Mutating a minibinder against HypA

A histidine just behind the N-terminal methionine is the most distinctive residue of this site on the gammaproteobacterial hydrogenase maturation factor HypA, where it helps hold nickel. Nearby lie a helical surface and an exposed strand edge. All structures and outcomes here come from a structure prediction model, and real binding may differ.

Target sequence: MHELAICQALINQIESIAAERNAIRAVSIVIGMGPLSGVEAQLLEHAYPVASAGSVADGAELVIEKLPVRVRCTQCDKESDVSPNKLICKHCGDWRTTLLSGDELMLMSVELETYPETAGATADAESELSLH

Starting binder: QQRERIDLRDADRGELEFEDFSPDDFAEAFVEALRLLRLMLIERLARIPERNRDNPALRARKMRRLLEHMRRYFRLLVERMRQYLARERRRRQ

This is the structural model for those sequences.
């Protein structure tokens, strides 16, 4: 389990997004955590301030949300939202399912502080008055 | 200044890649976490002066906070290892 490396990857992605948007800084970050990921929130919570220090995300709030568990049935080929404890097809009841999601980490959203977008932000030079 | 929320829920770029934990990797995970933490601190602390260059007291306070998070992280990592080893002993009994 590499919660510190996960936080480094998270910060790299946020810096990429912030650069594309010309952001001053990130204000808040929401990540989704699948119940089957094996990642521990407490480890993430302590790794994140270290990984984010000095980055565009420095001081940004980290919010962790739980993600659903989804499976595809190998017998009826339908997808279902299921319990992490019971990976059974909701359509036919068969236990032979494959995991589609629920073991991942997702960057869900980033709130950025940006400069106002202005087409005319260049200050016009003072009108040239006759000098004499 | 403006605030904008970027939604990444439907984008592949939101996925964070990580390796599954292996029991044989506890010692390696600990050593690798130490290496990564040292590299992050070197990179991140070099960048902090850009934001707090003229306030040494504020920079020192931030350093202490980061070191405390580091201490807590490794304490929790050791606790996870101890819990894993305890489960392995119970399973053998």
């Amino acid at each position: 389990m590499h919660e510190l490396a996960i936080c480094q990857a998270l910060i790299n992605q946020i810096e990429s997004i912030a650069a594309e948007r010309n952001a001053i800084r990130a204000v808040s970050i929401v990540i989704g955590m699948g119940p089957l990921s094996g990642v521990e929130a407490q480890l993430l919570e302590h790794a994140y301030p270290v990984a984010s220090a000095g980055s565009v995300a420095d001081g940004a709030e980290l919010v962790i949300e739980k993600l659903p568990v989804r499976v595809r049935c190998t017998q009826c080929d339908k997808e279902s939202d299921v319990s992490p404890n019971k990976l059974i097809c909701k359509h036919c009841g068969d236990w032979r399912t494959t995991l589609l999601s629920g073991d991942e980490l997702m960057l869900m959203s980033v709130e950025l502080e940006t400069y106002p977008e202005t087409a005319g932000a260049t200050a016009d030079a003072e009108s040239e008055l006759s000098l004499h | 200044q403006q605030r904008e929320r970027i939604d990444l829920r439907d984008a592949d770029r939101g996925e964070l890649e990580f390796e599954d934990f292996s029991p044989d990797d506890f010692a390696e995970a600990f050593v690798e976490a130490l290496r990564l933490l040292r590299l992050m601190l070197i990179e991140r602390l070099a960048r902090i002066p850009e934001r707090n260059r003229d306030n040494p007291a504020l920079r020192a306070r931030k350093m202490r906070r980061l070191l405390e998070h580091m201490r807590r992280y490794f304490r929790l990592l050791v606790e996870r290892m101890r819990q894993y080893l305890a489960r392995e002993r119970r399973r053998r009994q």

The binder began with its N-terminal strand paired to the target's strand edge, a long loop crossing the surface, and two helices lying against the target's helices. Each trial was made on the working design, the best so far, and compared with it. Mutations always refer to the binder.

Trial 1, L66I, ranked lower than the starting design. In the binder's second helix, leucine had rested against target P49 and A53, while isoleucine kept A53 and traded P49 for V50. Branching close to the backbone may suit this spot less well.

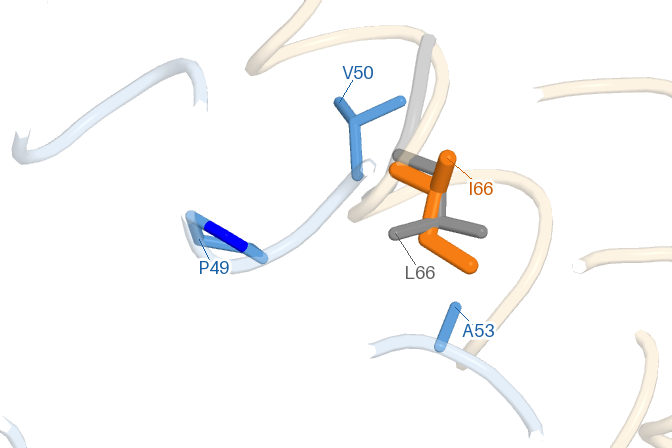
L66I near target P49, V50 and A53, with the old side chain gray, the new one orange and target residues blue. These views use one predicted model apiece and draw its polar contacts as dashes; the text follows the consensus of the predictions, so the two can differ.

Trial 2, R47N, left the ranking about where it was. This arginine in the first helix had formed a salt bridge with target E15 and touched G54, and asparagine made no lasting contact. The salt bridge therefore looked dispensable, and the starting design stayed.

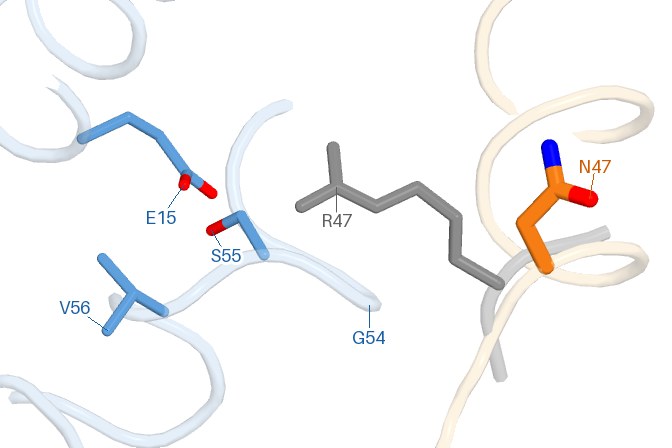
R47N with target E15, G54, S55 and V56.

In trial 3, L36Y+L41I+Y73Q ranked far lower, and the binder could no longer be placed reliably. Its L36 had covered target L4 and A5, L41 had touched V50, and Y73 had met L4, L43 and A47 while hydrogen bonding to the L4 backbone. Disturbing so much of one hydrophobic patch was the likely cause, though no single mutation can be blamed.

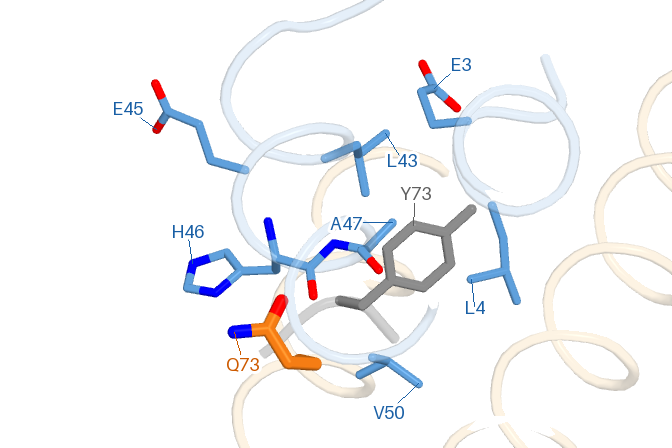
Y73Q, overlaid on the earlier pose, near target L4, L43, H46 and A47.

Trial 4, E4L, ranked higher and became the working design. This strand position gave up a salt bridge with target R21 but kept its backbone hydrogen bond to L112. Binder R5 also lost hold of target S28 and S109. The contacts offer no clear reason for the gain, though leucine may suit the hydrocarbon stem of R21.

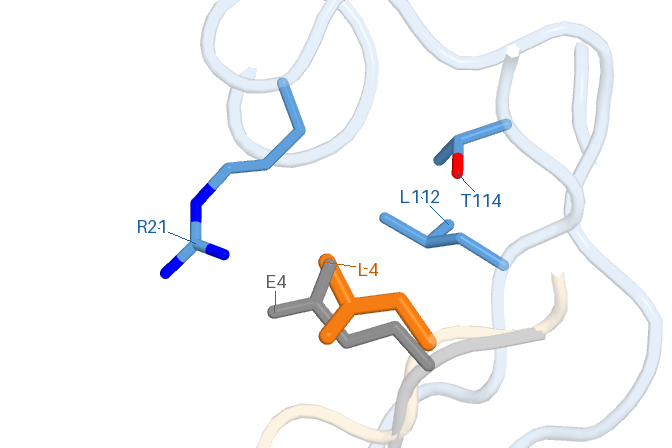
E4L with target R21, L112 and T114.

Trial 5 changed that leucine with L4T and ranked lower. The backbone bond to target L112 survived and binder R5 recovered its serine contacts, but binder R3 lost its salt bridge to target E111 and binder L8 left M108. Threonine usually favors strands, so a longer nonpolar side chain seemed to matter more than strand preference.

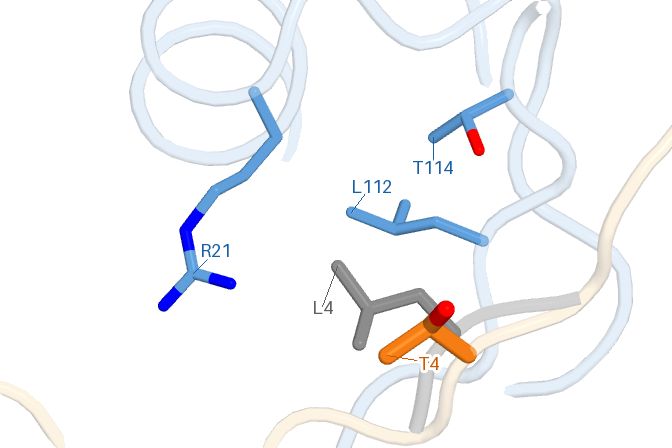
L4T beside target R21, L112 and T114.

With L16W, trial 6 ranked about the same and was not kept. The loop leucine had touched target L10 and L105, with a backbone bond to L105. Tryptophan lost that bond but spread across target I6, A9, L10, I31 and L105 through L107, hydrogen bonding to the I6 backbone. Meanwhile binder R13 lost its contacts with target Q13, S16 and I17, which may have cancelled any benefit.

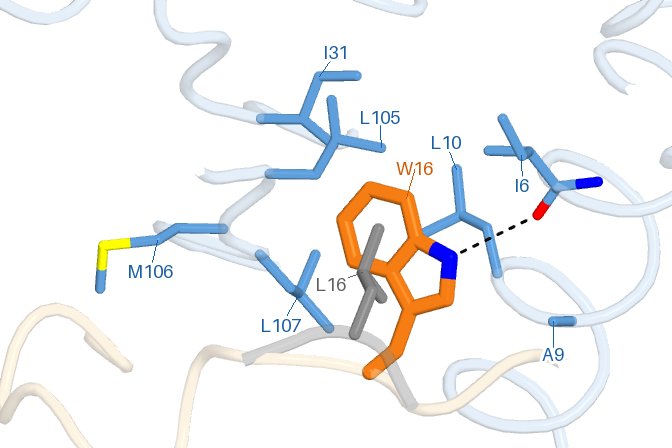
L16W among target I6, A9, L10, I31 and L105 through L107.

L8A made no real difference to the ranking in trial 7, so leucine stayed. Alanine at this loop position kept the contact with target L107 and the backbone bond to M108, but no longer nestled against M108. Binder I6 newly reached target I17, perhaps compensating for the smaller side chain.

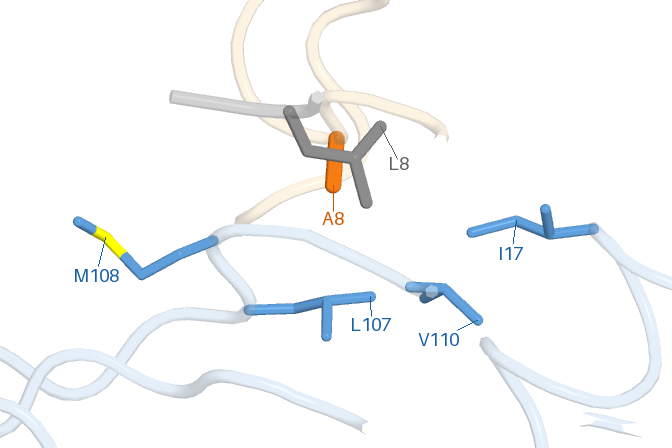
L8A with target I17, L107, M108 and V110.

Trial 8, L8I+R13K+F30T, ranked far lower. Isoleucine preserved the leucine's contacts. In the loop, lysine kept a backbone-mediated bond with target Q13 but lost arginine's hydrogen bond to S16, contact with I17 and salt bridge to E20. In the first helix, threonine left target M1, which phenylalanine had covered. Either loss could have mattered, and positive charge alone did not reproduce arginine's interactions.

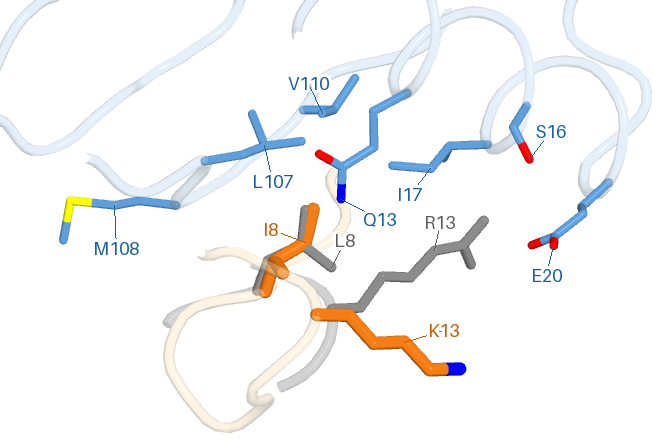
L8I and R13K near target Q13, S16, I17, E20, L107 and M108.

The ranking was lower for trial 9, F26V+L36I+L76I. Valine lost the phenylalanine's contact with target M1, I36 still met L4 and A5, and I76 kept H46 but lost L43. All three new side chains branch at the beta carbon, which helices tend to disfavor, so both shorter reach and weaker helices were plausible causes.

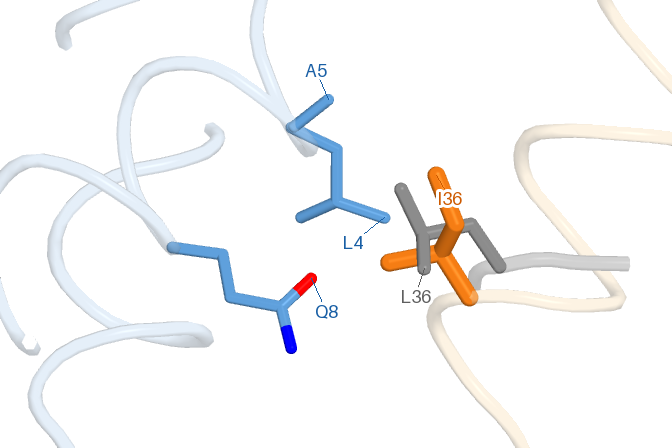
L36I against target L4, A5 and Q8.

Trial 10 combined L4E+R47A+R80S and ranked far lower. Glutamate restored the salt bridge to target R21, and A47 only grazed G54. In the second helix, serine gave up arginine's salt bridge to target E40, hydrogen bond to Q42 and contact with L43. Undoing E4L presumably cost something, but the share of each mutation is unknown.

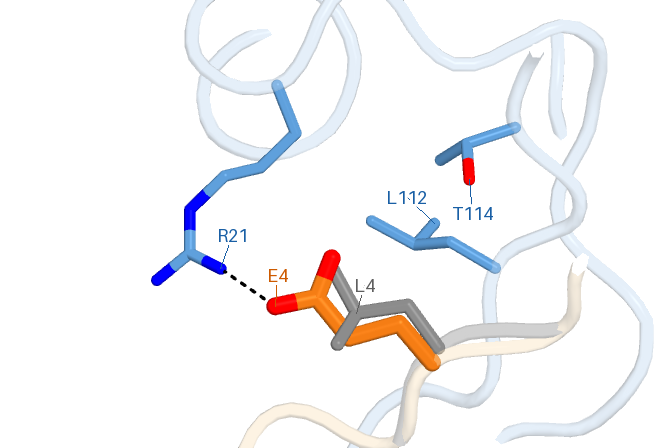
L4E with target R21, L112 and T114.

R13Y, in trial 11, ranked far lower. Tyrosine retained the interactions with target Q13 and I17 but lost the hydrogen bond to S16 and the salt bridge to E20. Lysine had lost those too, which suggests that arginine's long reach and forked, charged tip suit this polar face of the target helix.

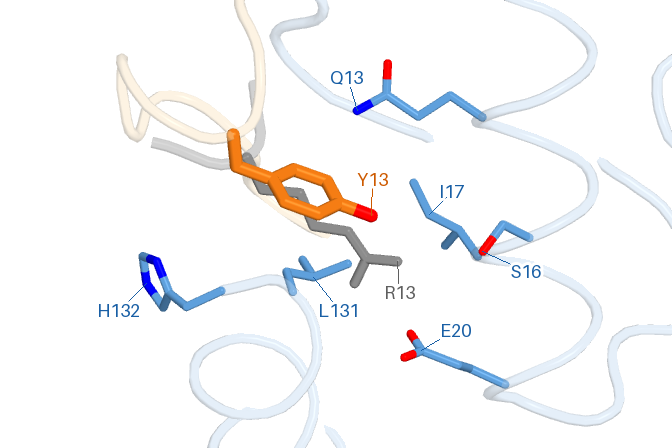
R13Y near target Q13, S16, I17 and E20.

Trial 12, F18Y+H69A+M81F, ranked higher, and all three mutations joined the working design. In the loop, Y18 stayed on target I6 but left L105. In the second helix, A69 kept histidine's contact with target P49 and added V50, while position 81 had no persistent contact before or after. Binder R65 gained a salt bridge with target D58. Alanine may have let the helix settle closer, but none of these mutations was tested alone.

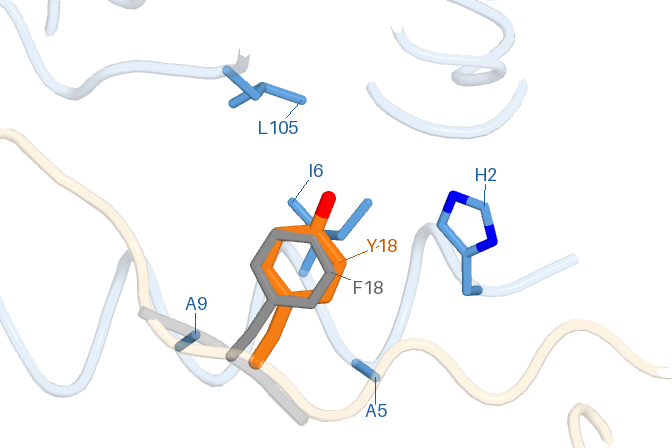
F18Y with target H2, A5, I6, A9 and L105.

Trial 13, L37V+R72H+Y73V, came out far lower in the ranking. V37 still touched target L4, and H72 leaned on H46, which arginine had only brushed. V73 kept target H46 and A47 but no longer reached L4, and the R65 salt bridge to target D58 disappeared. As in trial 3, a large drop accompanied the loss of Y73, hinting at a role for its ring without isolating it.

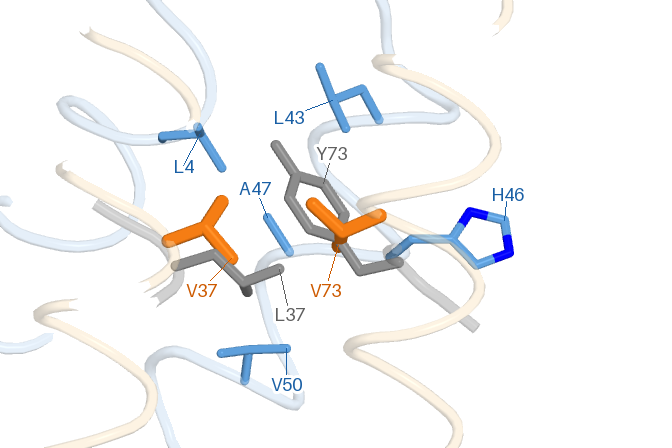
Y73V and L37V near target L4, L43, H46, A47 and V50.

Q2L ranked lower in trial 14. Glutamine's backbone had paired with target T114, whereas leucine's paired with V110, its side chain meeting R21 and L131. The pose shifted, and binder L4 now bonded to target M108. The strand had apparently slid out of register, perhaps because the new leucine preferred a more hydrophobic setting.

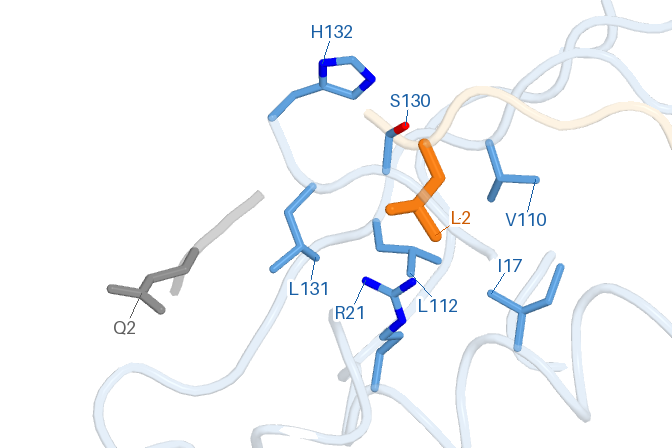
Q2L, with the old binder overlaid on the new pose, near target R21, V110, L112 and L131.

Trial 15 tested R47A alone, and it ranked lower. Alanine lost arginine's contact with target G54. Asparagine had lost it without penalty in an earlier background, so the contacts do not explain the difference.

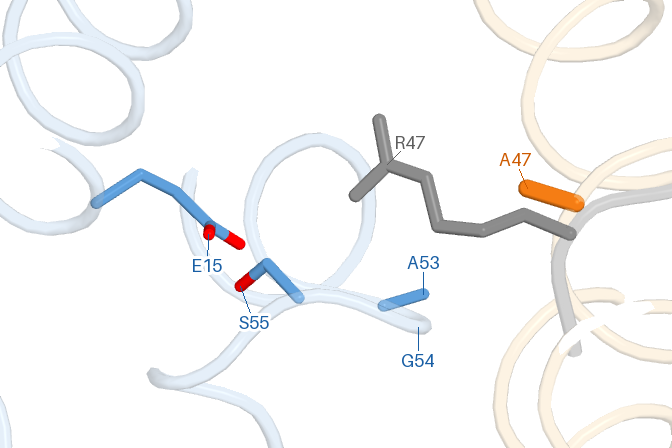
R47A with target E15, A53, G54 and S55.

In trial 16, F21I+L36N+R44G ranked lower. Position 21 lost a faint touch on target H2, and position 36 moved from A5 to L4. In the first helix, R44 had hydrogen bonded to target Q8 and the backbones of A51 and A53, whereas glycine scarcely reached A53. Losing that network and placing a flexible glycine in a helix probably contributed, although the other mutations may have too.

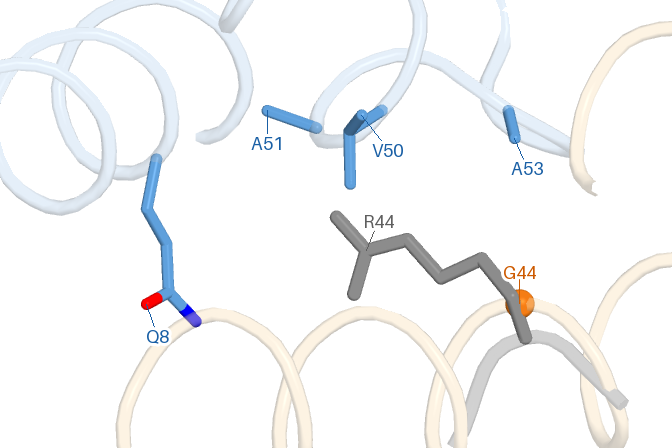
R44G near target Q8, V50, A51 and A53.

The best design overall came from trial 12 and carried E4L+F18Y+H69A+M81F. It ranked far higher than the start, with a confidently predicted interface.

Final binder: QQRLRIDLRDADRGELEYEDFSPDDFAEAFVEALRLLRLMLIERLARIPERNRDNPALRARKMRRLLEAMRRYFRLLVERFRQYLARERRRRQ

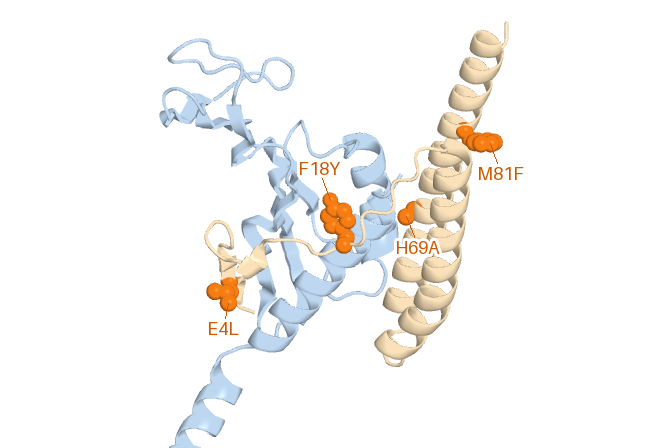
The final complex, with the target pale blue, the binder pale orange and side chains that differ from the start as orange spheres.

The predictions favored a binder strand held in register by backbone bonds from positions 2, 4 and 6 to target T114, L112 and V110. Glutamine beat leucine at binder position 2, while position 4 did best with leucine, which lay against target R21 in the final model. In the loop, arginine at 13 was strongly preferred for target S16 and E20, whereas position 8 tolerated alanine and position 16 tolerated tryptophan.

On the helical face, the predictions favored leucine at binder position 66 and, as part of a combination, alanine at 69 near target P49 and V50. Grouped mutations also pointed, less certainly, to keeping aromatic F26 and F30 over target M1, Y73 over target L4, and R44 and R80 for the polar rim at target Q8 and E40. The changes to avoid were replacing R13, putting alanine at 47, adding a leucine that shifts the strand, and swapping large helical contact residues for short or beta-branched ones.